Substitutions in a helical minibinder against a HAD family phosphatase

The binder covered a largely helical surface of a HAD family phosphatase from candidate phyla bacteria, where aromatic and aliphatic side chains lay among charged ones. All complexes described here were modeled, and every binding outcome is a prediction, not a measurement.

Target sequence: MIYRAIIFDFFGVVGQSTYQLVGEDYTYTEAQNAQLHDLHKAFDNGFVGDQEFLQTYARIIGLPYEKFIKKYYTSEQRFRNSYAVLALVESLKKDYKVGLLSNVGQDAYTKFIEPIVHHFDEVVTSYDAQLAKPERAIFELMAHKLGVDVSECIMIDDSESNCEGARAAGMQAICFTTLDNLKQTLRIYLIQ

Starting binder, 63 residues: MTEEEKEKFYKAMRKDLKMILKDAEKVKEALENGESPEEVLEKVEFLEEQIDFFMLIFDDFKN

Here is the predicted structure of the unmutated complex.
Amino acid sequence: MIYRAIIFDFFGVVGQSTYQLVGEDYTYTEAQNAQLHDLHKAFDNGFVGDQEFLQTYARIIGLPYEKFIKKYYTSEQRFRNSYAVLALVESLKKDYKVGLLSNVGQDAYTKFIEPIVHHFDEVVTSYDAQLAKPERAIFELMAHKLGVDVSECIMIDDSESNCEGARAAGMQAICFTTLDNLKQTLRIYLIQ
Amino acid sequence: MTEEEKEKFYKAMRKDLKMILKDAEKVKEALENGESPEEVLEKVEFLEEQIDFFMLIFDDFKN
Repeated sequence: MIYRAIIFDFFGVVGQSTYQLVGEDYTYTEAQNAQLHDLHKAFDNGFVGDQEFLQTYARIIGLPYEKFIKKYYTSEQRFRNSYAVLALVESLKKDYKVGLLSNVGQDAYTKFIEPIVHHFDEVVTSYDAQLAKPERAIFELMAHKLGVDVSECIMIDDSESNCEGARAAGMQAICFTTLDNLKQTLRIYLIQ
Repeated sequence: MTEEEKEKFYKAMRKDLKMILKDAEKVKEALENGESPEEVLEKVEFLEEQIDFFMLIFDDFKN
């Protein structure tokens, strides 16, 4: 197989975060989990804005808004880019098209992704496209923007369901764990 | 190299440099807020990673 494009997820791959401590620290009822799942999905896809997301989240988990906001923004302040992954991105651009494909809302995009989009050939976000991983259509859109066939793409994502979605769309996928594992796996796939 | 390619590179470098400056301010704030030496060191080490990356891109462009 000849690959011409490498596509990176942002959250959990390029961007590393210890945010979401509120959700990880609490045991929620089945109803709360369902509501949070729907809310996160809408927010990640860009269908709801930051203010509505935060207000609704606090209401669902039963925290006073002020307390919730402090925990939420404290978690986001610990976010950082992996410049080792960005160095890999830049090295790959010598021989490949390199894309960024993220399920993200507009405010998170502006804060975390927009500052580094210049390192990628093409960027697709769920809020702008109104499509989301793992749906086939967003992977097809990504390949189209890169000017390649889906079969010529490798998707790098830390979510198993997104990797399976990419494979179902006709891409190769690597489920991200460590940068060293990624580099080794890419070497195997990109050997000609 | 075209003038358009140079302008695009300078714009990209300036964006990366603004991020480095912003994160240097976070190190200063961490010290002023009394964060632990371990937390401050981690922020400094991250700043060094950003600078190493900046230099990598700069050196590649020059060559």

The binder's first helix lay against target residues Pro115, Ile116, His118 and His119. Its second helix ran from the target's loop residue Arg80 along a helix bearing Tyr83, Leu86, Ala87, Glu90 and Lys94. Each trial altered the current lead, which initially was the starting binder.

Trial 1. D16L/L56F was predicted to be strongly deleterious. Binder Asp16 had hydrogen-bonded to target His118 and His119, which leucine's side chain cannot do, and binder Leu56 had only grazed target Ala87. The variant could not be placed reliably on the target, so the lost hydrogen bonds were a plausible but unconfirmed cause.

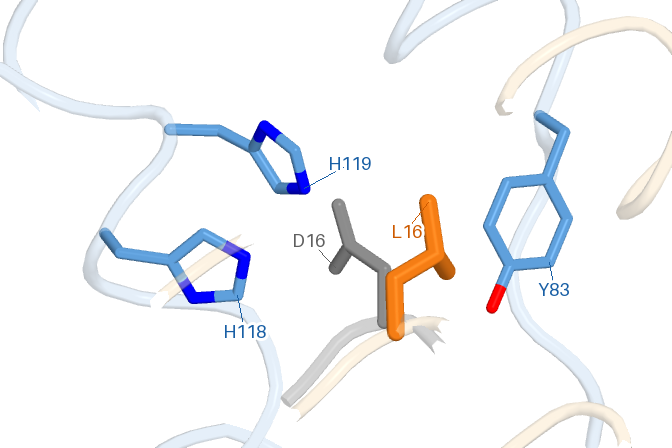
D16L near target Tyr83, His118 and His119, overlaid on the earlier design's pose, with the old side chain gray, the new one orange and target residues blue. Here and below, any dashes link polar atoms that lie close in one sampled model; the description keeps to bonds found in a majority of the models.

Trial 2. F46A/D60V came out behind in the prediction. Binder Phe46 had rested against target Arg80 and Tyr83, while binder Asp60 had formed a salt bridge with target Lys94. The modeled binding mode became uncertain, and removing either the ring or the charge could have been responsible.

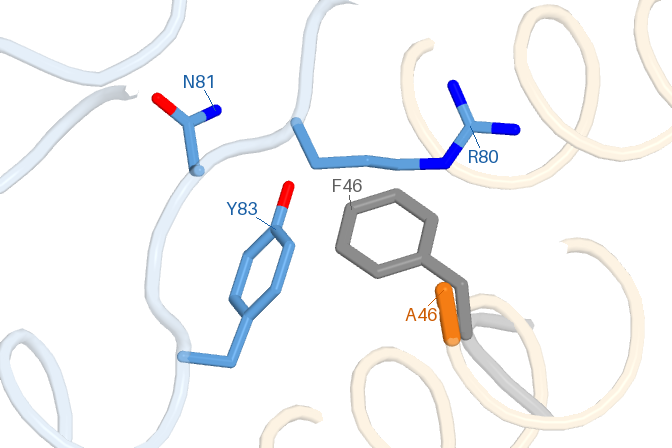
F46A beside target Arg80, Asn81 and Tyr83.

Trial 3. For E49D/F53V, the predicted effect was strongly negative. Binder Glu49 had made only marginal contact with target Tyr83, whereas binder Phe53 had nestled among target Tyr83, Leu86, Ala87, Glu90 and His119. No dependable complex emerged. Valine is probably too small to fill that site, although its effect was not isolated.

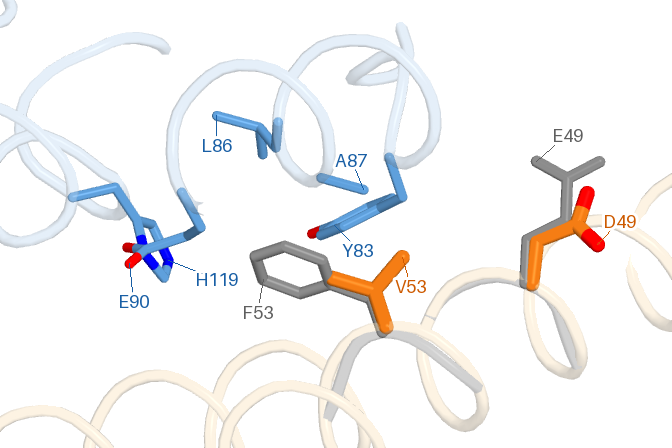
F53V and E49D, overlaid on the earlier design's pose, with target Tyr83, Leu86, Ala87, Glu90 and His119.

Trial 4. A12H/F46Y came out far ahead in the prediction and became the current lead. Binder His12 lay against target His118, as alanine had. Binder Tyr46 kept the ring's packing on target Arg80 and Tyr83 and added a hydrogen bond to the backbone of target Asn81, suggesting that its hydroxyl suited the polar loop. Elsewhere, binder Lys15 gained a salt bridge with target Glu114, and binder Glu42 lost its bridge with Arg80. The gain could not be assigned to either substitution alone.

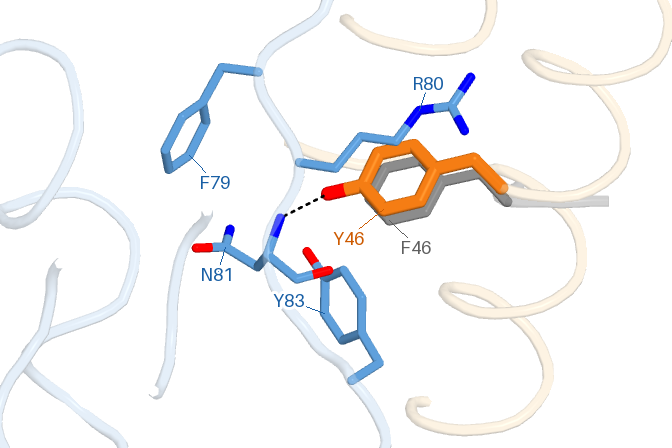
F46Y with target Phe79, Arg80, Asn81 and Tyr83.

Trial 5. K15L/M19S was predicted to be neutral and was not carried forward. Binder Leu15 still packed against target His118 but lacked lysine's salt bridge and backbone hydrogen bond to target Glu114. Binder Met19 had lain on target Pro115 and Ile116, whereas serine just brushed Pro115. These contacts appeared dispensable, unless the two changes offset each other.

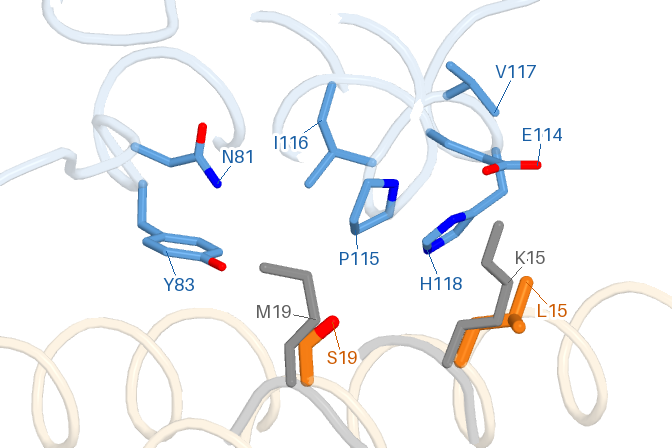
K15L and M19S near target Glu114, Pro115, Ile116 and His118.

Trial 6. E49K/L56M fell far behind the current lead in the prediction. Binder Glu49 and Leu56 had only skimmed target Tyr83 and Ala87, respectively, yet reversing the charge of one and making the other more flexible left no credible pose. The earlier contacts did not explain so large an effect.

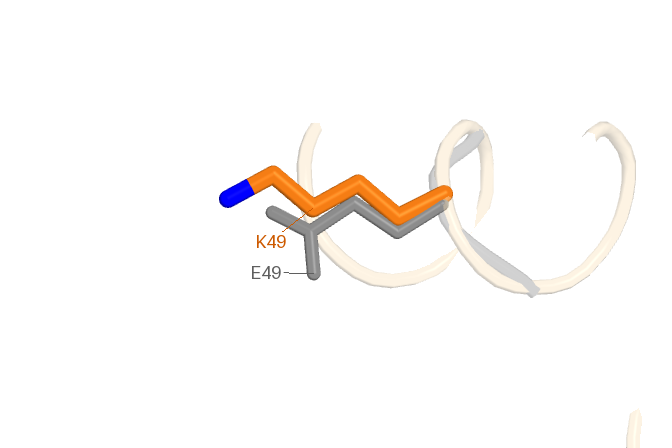
E49K overlaid on the earlier design's pose, with no target residue close enough to be drawn.

Trial 7. The predicted effect of K15R/L56D was strongly negative. Arginine retained the positive charge with which binder Lys15 had engaged target Glu114, while aspartate put a charge at a hydrophobic binder position next to target Ala87. The variant's placement was unreliable. Since position 15 had tolerated leucine, Asp56 was the likelier cause, perhaps by disturbing the binder's own packing.

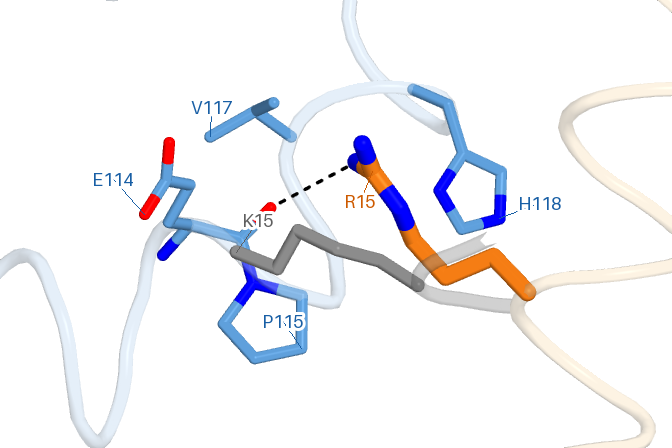
K15R beside target Glu114, Pro115, Val117 and His118.

Trial 8. D16S/E42D was predicted to be highly deleterious. Binder Glu42 had been only lightly in touch with target Arg80, and aspartate preserved its charge. Serine, shorter than binder Asp16 and uncharged, may have been unable to bridge target His118 and His119, but the model was too uncertain to show this.

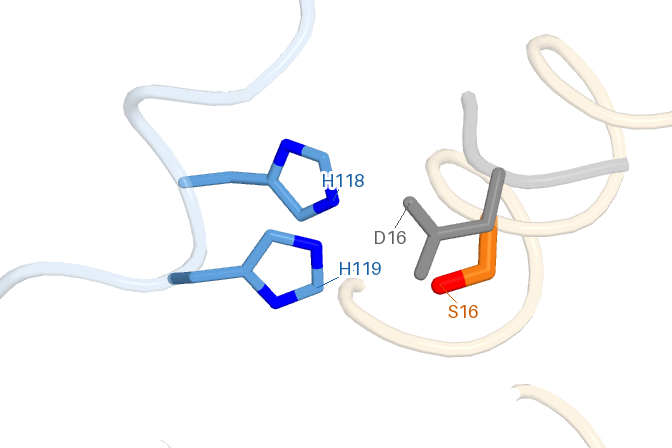
D16S with target His118 and His119.

Trial 9. H12T/Y46H came out far behind in the prediction. Binder Thr12 still met target His118, and binder His46 still packed on target Arg80 and Tyr83, but the hydrogen bond to the target Asn81 backbone disappeared. Binder Lys15 also lost its bonds to target Glu114, a loss that had been tolerated in trial 5. The shorter reach of histidine at position 46 was thus a plausible cause, though Thr12 may have contributed.

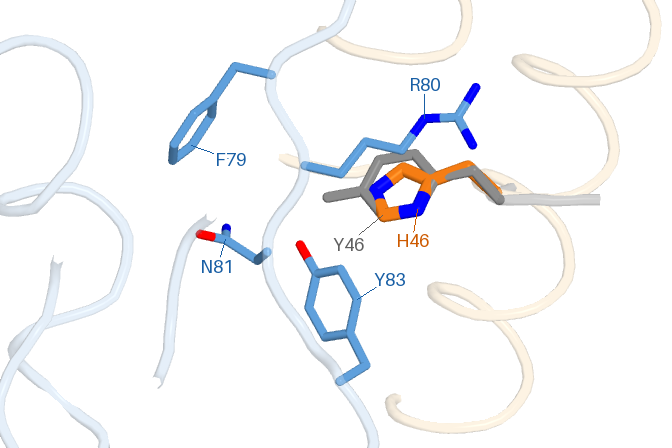
Y46H with target Phe79, Arg80, Asn81 and Tyr83.

Trial 10. H12N/K15L finished about level with the current lead in the prediction and was not retained. Both new binder residues packed against target His118, as their predecessors had, and Leu15 again gave up the bonds to target Glu114. Neither histidine at position 12 nor that salt bridge seemed essential.

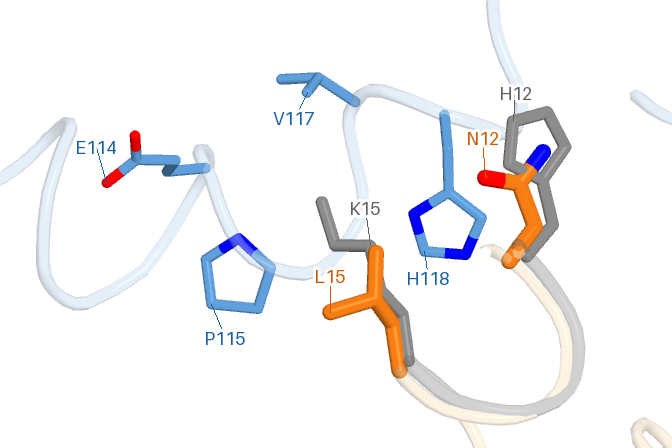
K15L and H12N near target Glu114, Pro115, Val117 and His118.

Trial 11. For D16Q/K43S, the prediction was strongly negative, and no trustworthy pose was obtained. Binder Lys43 had only grazed target Gln77 and Arg80, so attention fell on binder Asp16. Glutamine can form hydrogen bonds, but it is longer and neutral, and may have matched target His118 and His119 poorly.

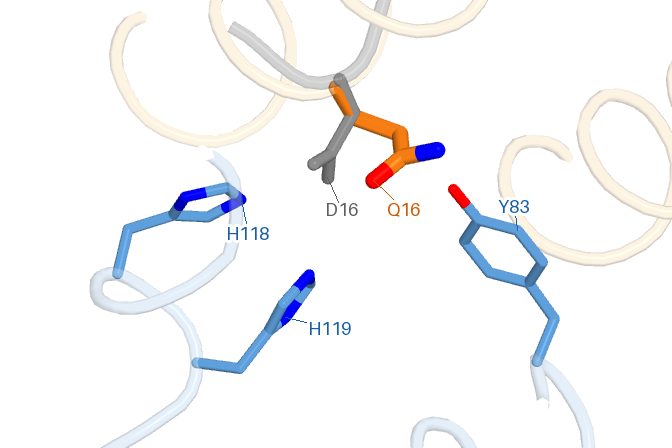
D16Q near target Tyr83, His118 and His119.

Trial 12. E42S/K43L was predicted to be beneficial and became the current lead. Binder Ser42 hydrogen-bonded to target Arg80, which glutamate had merely brushed. Binder Leu43 kept a slight contact with Arg80 and lost the one with target Gln77, while binder Lys26 gained a hydrogen bond to the Gln77 backbone. A compact polar side chain and removal of a positive charge near the arginine may both have helped.

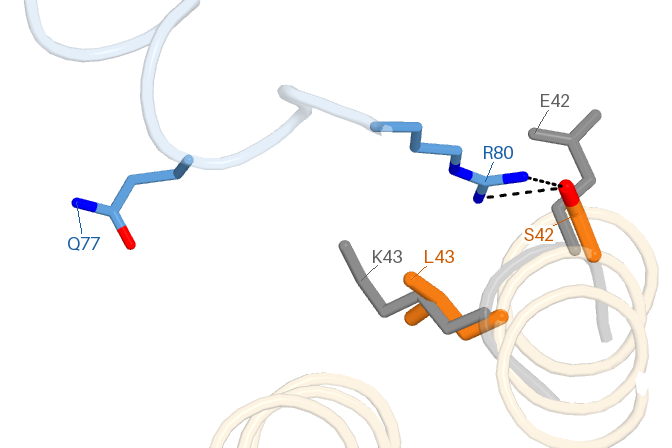
E42S and K43L with target Gln77 and Arg80.

Trial 13. K15E/L43M came out behind in the prediction. Binder Met43 skimmed target Arg80 much as leucine had. Binder Glu15 lost lysine's bonds to target Glu114 and its packing on Pro115, and scarcely reached His118; binder Asp16 also stopped packing on His118. Given that uncharged leucine had been tolerated at position 15, repulsion from Glu114 was a reasonable inference.

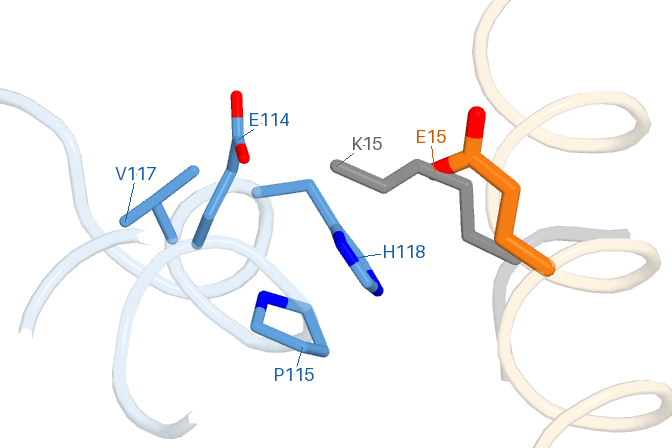
K15E beside target Glu114, Pro115, Val117 and His118.

Trial 14. H12T/Y46L was predicted to be strongly deleterious, with no well-defined binding mode. Binder His12 had rested on target His118. Leucine lacked both the ring that binder Tyr46 had laid against target Arg80 and Tyr83 and the hydroxyl able to reach Asn81. Because Thr12 was also present in trial 9, its share in either result remained unresolved.

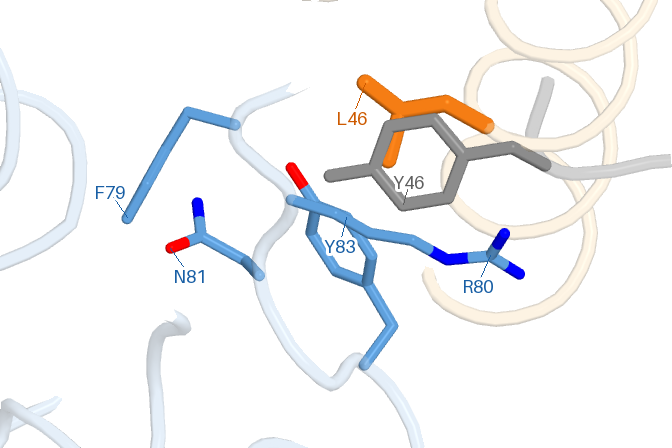
Y46L with target Phe79, Arg80, Asn81 and Tyr83.

Trial 15. D16E/F53P had a large negative predicted effect and could not be positioned with confidence. Glutamate kept the charge of binder Asp16 but lengthened the side chain facing target His118 and His119. Proline removed the binder Phe53 ring from the site around target Leu86 and Ala87 and probably distorted the second helix, which alone could have accounted for the result.

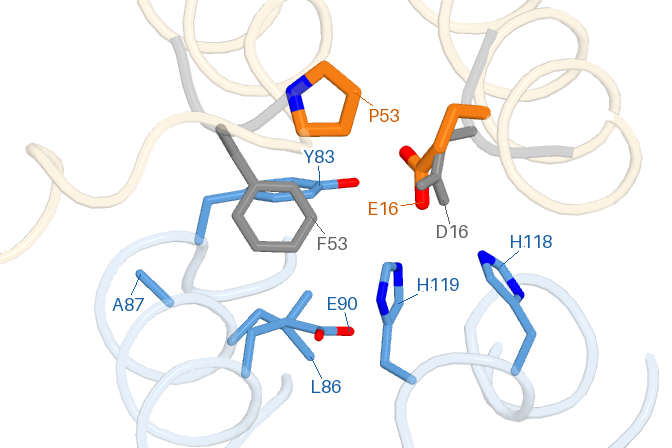
F53P and D16E, overlaid on the earlier design's pose, with target Tyr83, Leu86, Ala87, Glu90, His118 and His119.

The best design overall was the lead from trial 12, carrying A12H/E42S/K43L/F46Y. It came out far ahead of the starting binder in the prediction, with a confidently modeled interface.

Final binder: MTEEEKEKFYKHMRKDLKMILKDAEKVKEALENGESPEEVLSLVEYLEEQIDFFMLIFDDFKN

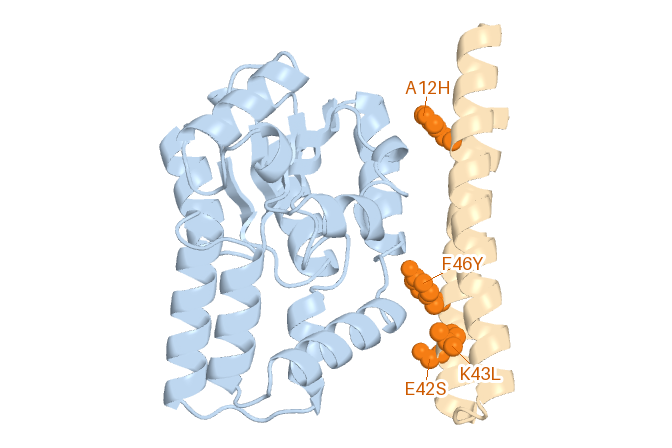
The whole final complex, with the target pale blue, the binder pale orange and side chains that differ from the start as orange spheres.

The predictions favored an interface built on binder Asp16, Tyr46 and Phe53, although the paired substitutions leave each assignment an inference. Position 16 appeared to need a short carboxylate for target His118 and His119. Position 46 did best with an aromatic ring against target Arg80 and Tyr83 and a hydroxyl reaching the Asn81 backbone. Position 53 suited a large hydrophobic ring among target Tyr83, Leu86, Ala87, Glu90 and His119.

Around these, the predictions favored a small polar residue at binder position 42, together with leucine at 43, near target Arg80. The best design also kept binder Gln50 on target Tyr83, Ile57 on Glu90 and Asp60 paired with Lys94. Binder positions 12, 15 and 19 allowed some variation. The predictions argued against an acid at position 15 facing target Glu114, proline within the second helix, and replacement of Asp16, Tyr46 or Phe53. Binder Glu49 and Leu56 also seemed best left alone, since every variant altering them fared much worse in the prediction despite their faint contact with the target.